The target is a BLUF domain-containing protein from an unclassified Roseobacter.

Target sequence: MPNLQLIYASRPFGYDLNMLASILATSRQRNTRDDITGALICRSDVFLQLLEGPAVQVEATFQRICRDDRHLEITKLASGSVEDRLFPDWAMKHDPAESWLYPPEAIHDGALTSASEQEIRAIFLRSGNSQGSS

Starting minibinder sequence: NLEGLSPRQRKQLSWLASFFKELESTGSENKAAEIRESAQITLYAYSGTSGKFKAKEINSADDLLAQLEEIAEANNISVDELLRLN

All structures and outcomes here are a model's predictions, and none is a laboratory measurement.

The first mutant combines N30H and A45R, and binding to the target drops sharply, per the model. In the starting design, the binder's Asn30 rests against Asp89 and Trp90 in a target loop, while Ala45, further along the binder's second helix, meets Leu17 and Asn18 on a target helix. The mutant cannot be placed reliably on the target. Arginine may be too large for the alanine's space, but either substitution could be responsible, and neither is kept.

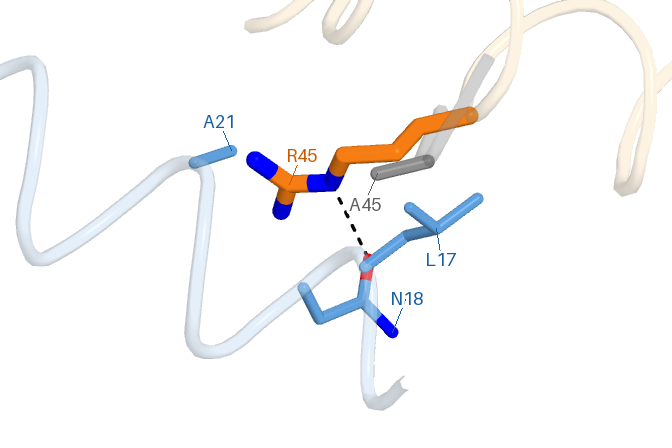
A45R near the target's Leu17, Asn18 and Ala21, with the old side chain in gray, the new one in orange and target residues in blue. In every panel, a dashed line is a polar contact in that particular model; the description keeps to bonds found in a majority of the models.

The predicted affinity of the A45M mutant, set against the starting design, comes out far behind. Alanine's contacts with the target's Leu17 and Asn18 give way to an uncertain binding mode. Methionine is hydrophobic and could in principle suit a leucine neighbor, so the likely problem is size: the helices may approach too closely here for a long side chain.

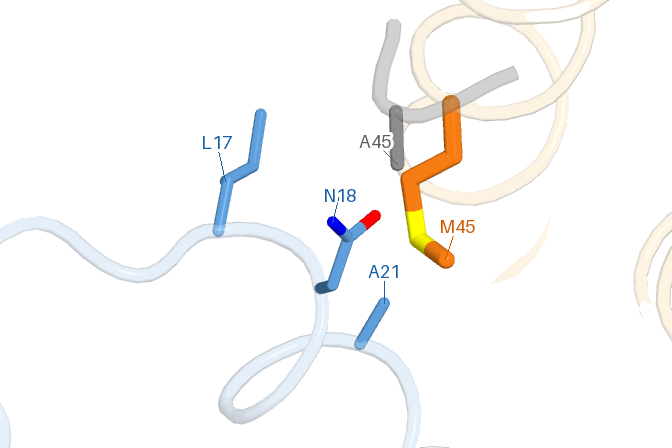
A45M with the target's Leu17, Asn18 and Ala21.

E37V with Y44N versus the starting design: much weaker predicted binding. The binder's Glu37 forms a salt bridge with the target's Arg28 and both packs against and hydrogen-bonds to its His94, whereas the binder's Tyr44 only grazes the target's Leu17. The model finds no convincing arrangement for this mutant. Valine can make neither of the glutamate's polar interactions, which makes it the likelier cause, though the pairing leaves that open.

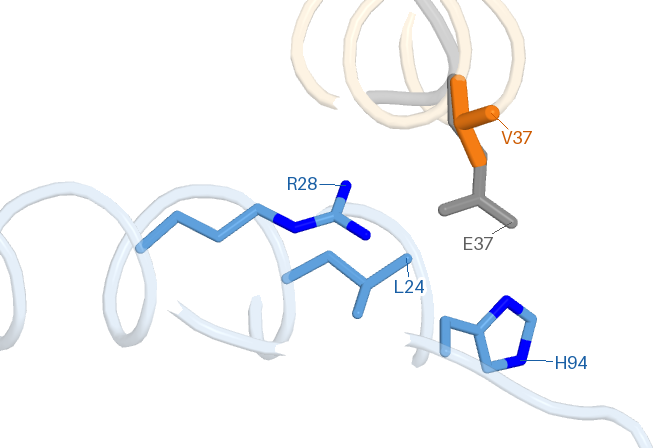
E37V laid onto the earlier design's pose, with the target's Leu24, Arg28 and His94.

With E34R, modelled binding falls steeply. Glu34, on the binder's second helix, lies against the target's Arg28, Trp90 and Ala91. Its side chain hydrogen-bonds to the backbone of the target's Ala91 and Met92, and its own backbone bonds to Arg28. The mutant has no dependable placement. Arginine probably cannot replace a carboxylate as an acceptor for backbone amides, and it would also bring a positive charge close to Arg28.

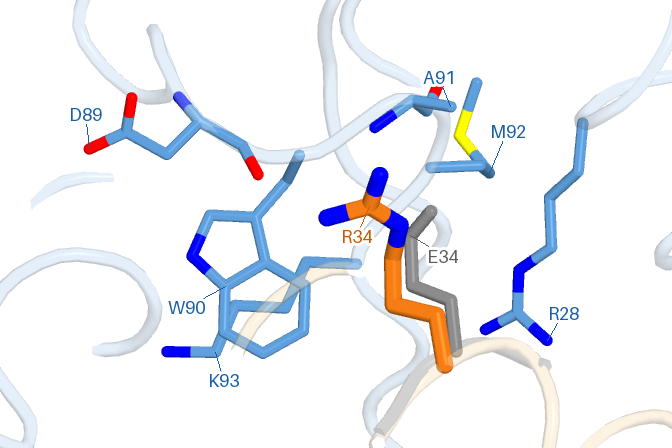
E34R laid onto the earlier design's pose, with the target's Arg28 and the stretch from Asp89 to Lys93.

The computed affinity of the E37Y mutant falls well short of the starting design's, and the model is unsure how it docks. Tyrosine can form hydrogen bonds, but it lacks the charge that pairs glutamate with the target's Arg28, and its ring may fit poorly beside the target's His94. Being large and partly polar does not seem to be enough here.

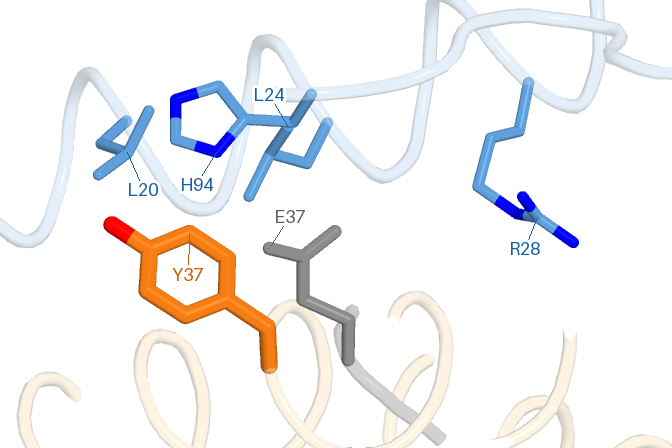
E37Y with the target's Leu20, Leu24, Arg28 and His94.

E34V versus the starting design: predicted to be far weaker, with no trustworthy complex to inspect. Valine adds no positive charge, so repulsion from the target's Arg28 cannot explain both substitutions at this position. What they share is the loss of the carboxylate, suggesting that glutamate's hydrogen bonds to the backbone of the target's Ala91 and Met92 help anchor the binder.

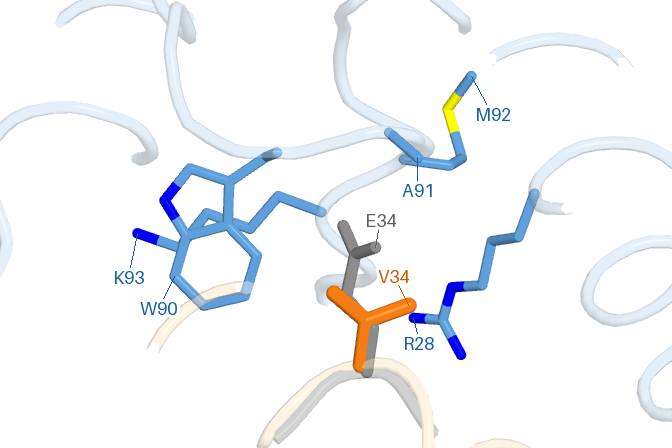
E34V laid onto the earlier design's pose, with the target's Arg28, Trp90, Ala91, Met92 and Lys93.

With Y44E, binding to the target rises, per the model. Position 44 is at the edge of the interface, and glutamate brushes the target's Leu17 as lightly as tyrosine does. Elsewhere, Trp15 on the binder's first helix gains a contact with the target's Thr26. That could reflect a small shift in how the binder sits, but the contacts at position 44 do not explain the gain. This mutant becomes the best design so far.

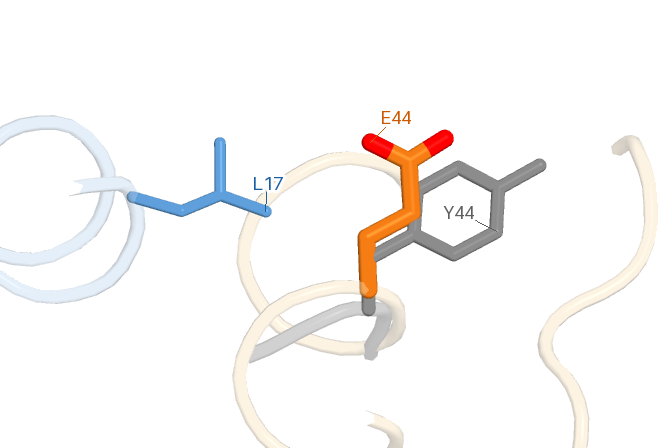
Y44E beside the target's Leu17.

The predicted affinity of the mutant adding N30S and K31R, set against the best design so far, comes out ahead. In the Y44E design, the binder's Asn30 hydrogen-bonds to the backbone of the target's Asp89 and packs against Asp89 and Trp90. Serine does the same with a smaller side chain, which may let the helix settle against that loop. The binder's Arg31 keeps lysine's faint contact with the target's Thr32 and also just reaches its Ala91. These differences are too modest to credit either substitution, and both are carried forward with Y44E.

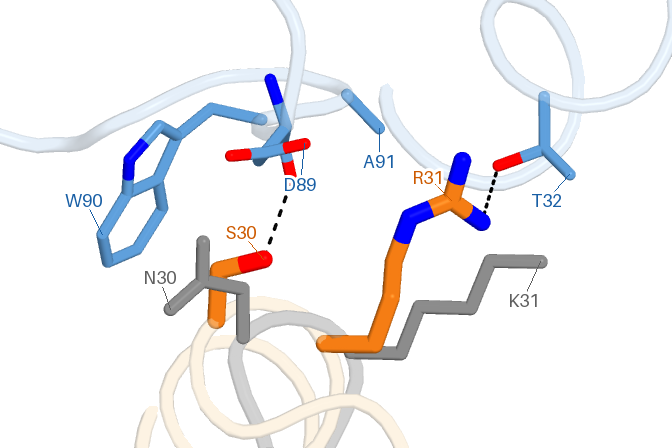
N30S and K31R with the target's Thr32, Asp89, Trp90 and Ala91.

W15I with S30N versus the best design so far: much weaker in the prediction. The binder's Trp15 spreads over Ser22, Ala25 and Thr26 on the target helix, while isoleucine only skims Ala25. The restored Asn30 makes the same contacts as serine. Packing is also lost between the binder's Ala33 and the target's Trp90, and between the binder's Ile41 and the target's Leu17. The missing indole ring is the more obvious suspect, though this mutant cannot separate the two substitutions.

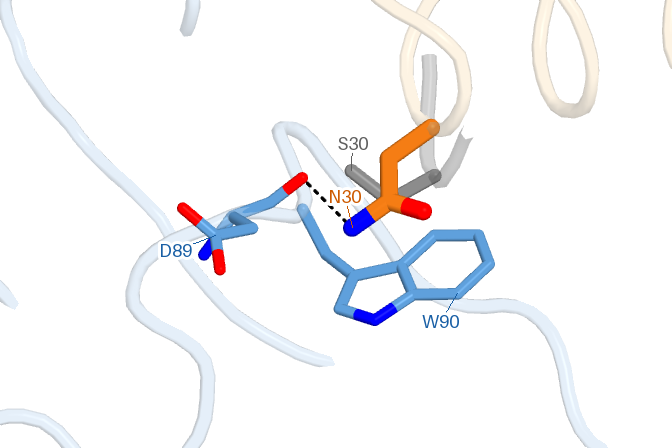
S30N with the target's Asp89 and Trp90.

Pairing W15I with S47A makes modelled binding drop heavily. Ile15 has no consistent contact with the target, leaving the patch around the target's Ala25 without its tryptophan cover. The binder's position 47, on the second helix, makes no lasting contact as either serine or alanine. Suspicion again falls on W15I, although S47A could act indirectly.

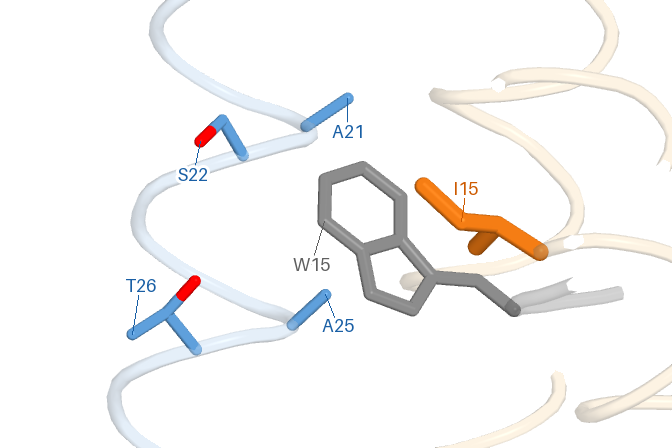
W15I with the target's Ala21, Ser22, Ala25 and Thr26.

The expected affinity of the E44R mutant comes out about even with that of the best design so far. Arginine packs against the target's Leu17, which glutamate only brushes, yet the fuller contact brings no clear benefit. Since opposite charges fare alike, the earlier gain from Y44E probably does not rest on a specific charge interaction. Glu44 stays.

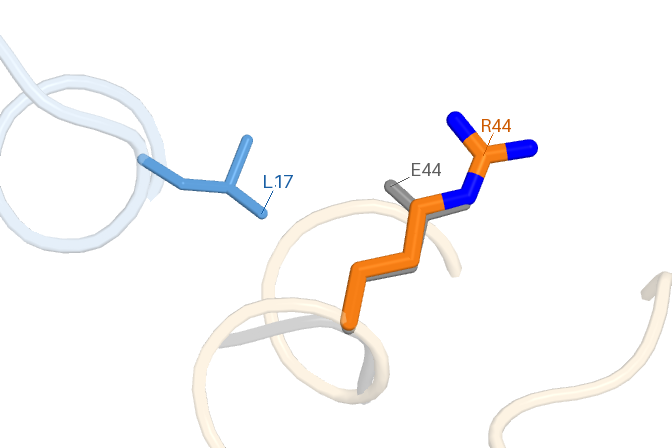
E44R beside the target's Leu17.

W15I alone versus the best design so far: far weaker predicted binding. Tryptophan's packing across the target's Ser22, Ala25 and Thr26 shrinks to a glancing touch on Ala25. This substitution is thus sufficient for a loss as large as those of the two double mutants containing it. Both side chains are hydrophobic, so the difference is probably reach and shape: a broad, flat ring can cover small residues on a helix face in a way that a short, branched chain cannot.

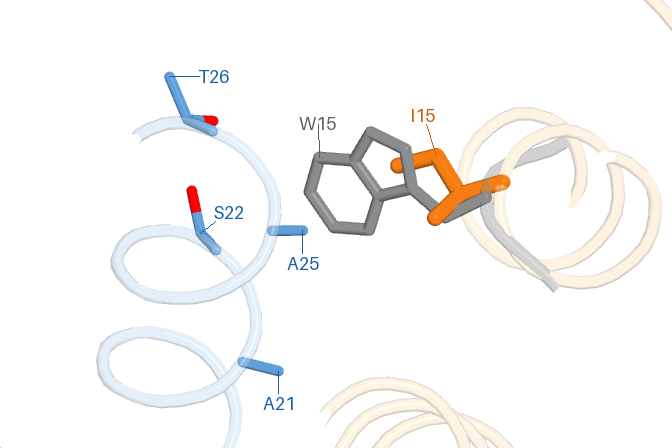
W15I with the target's Ala21, Ser22, Ala25 and Thr26.

With I41K, binding to the target falls sharply, per the model. Ile41, on the binder's second helix, sits in a nonpolar patch formed by the target's Leu17, Leu20 and Ala21. With lysine there, the model no longer settles on a complex. Burying a charged amine among these side chains would cost its hydration with little in return, a plausible reason for the loss.

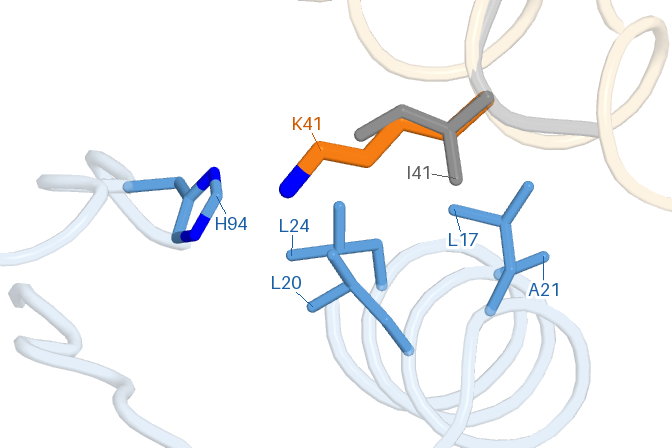
I41K laid onto the earlier design's pose, with the target's Leu17, Leu20, Ala21, Leu24 and His94.

The computed affinity of the mutant carrying G4K and E37D comes out behind that of the best design so far. Position 4, in a binder loop, has no steady contact with the target before or after. Asp37 keeps the salt bridge to the target's Arg28 and the hydrogen bond to its His94, and packs against both, but the binder's Ile41 loses the target's Leu17. The shorter acid may pull the helix slightly out of place, though G4K could also contribute by restricting a flexible loop. Keeping the charge may be why this mutant still docks, unlike those with valine or tyrosine at position 37.

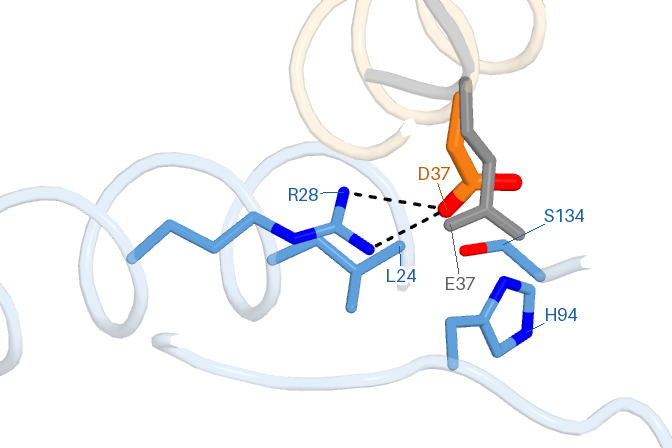
E37D with the target's Leu24, Arg28, His94 and Ser134.

S30N with L82I versus the best design so far: predicted to be weaker. Asn30 still packs against the target's Asp89 and Trp90, but here lacks serine's hydrogen bond to the Asp89 backbone. Position 82, on the binder's fourth helix, makes no steady target contact with either side chain. The binder's Ala33 loses the target's Trp90, as it does in the other mutant that restores Asn30. This hints that serine allows a closer fit to the loop, but L82I may play a part through the binder's own packing.

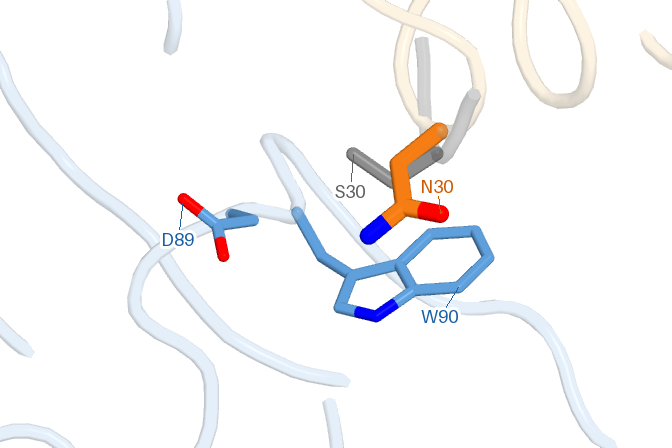
S30N with the target's Asp89 and Trp90.

With E37R, modelled binding drops far below that of the best design so far, and the binder's placement becomes uncertain. Glutamate's salt bridge to the target's Arg28 cannot survive the charge reversal, and the new arginine would likely repel its former partner. Together with the other substitutions here, this points to a need for an acid beside the target's Arg28 and His94.

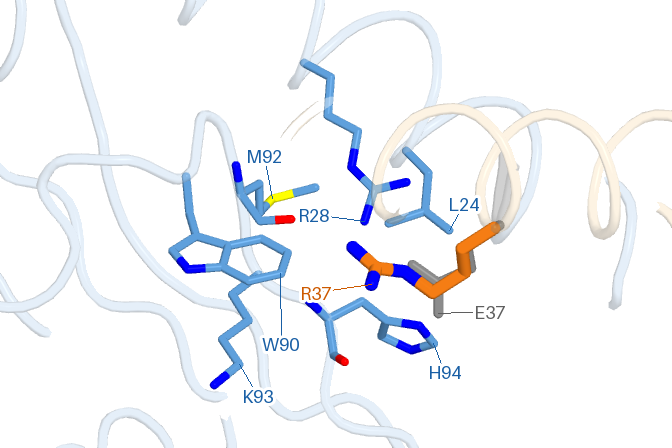
E37R laid onto the earlier design's pose, with the target's Leu24, Arg28, Trp90, Met92, Lys93 and His94.

The best design overall carries N30S, K31R and Y44E. It is predicted to bind better than the starting design, and its interface is modelled with confidence.

Final sequence: NLEGLSPRQRKQLSWLASFFKELESTGSESRAAEIRESAQITLEAYSGTSGKFKAKEINSADDLLAQLEEIAEANNISVDELLRLN

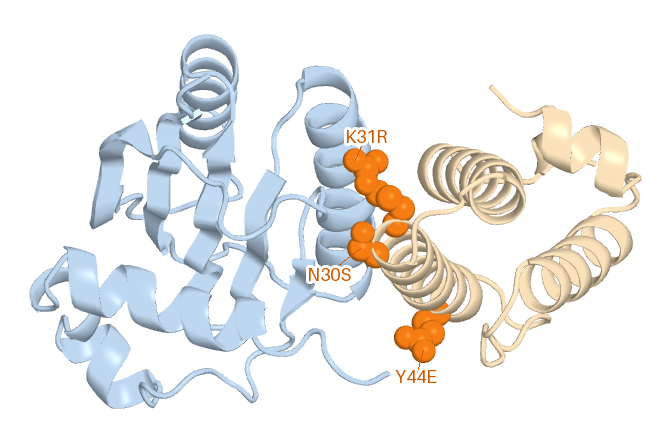
The final complex, with the target in pale blue, the binder in pale orange and the side chains that differ from the start as orange spheres.

Against this target, the predictions favor a binder whose second helix presents two acids and then a close-fitting nonpolar face. Glu34 bonds to the backbone of the target's Ala91 and Met92, and Glu37 engages the target's Arg28 and His94. Position 41 suits a hydrophobic side chain such as isoleucine against the target's Leu17, Leu20 and Ala21, and position 45 a small one such as alanine beside its Leu17 and Asn18. On the first helix, position 15 favors tryptophan's broad ring over the target's Ser22, Ala25 and Thr26.

At the margins, the predictions lean toward serine at position 30, against the target's Asp89 and Trp90, with arginine at 31, although neither is tested alone. Position 44 takes glutamate or arginine about equally well, and glutamate does better there than tyrosine. The binder's Arg8, Gln12, Phe19, Ala33 and Ser38 also contact the target, but their preferences are untested. The predictions argue against removing or reversing either acid at 34 and 37, placing a charge at 41, enlarging 45, or trading the ring at 15 for a smaller aliphatic side chain.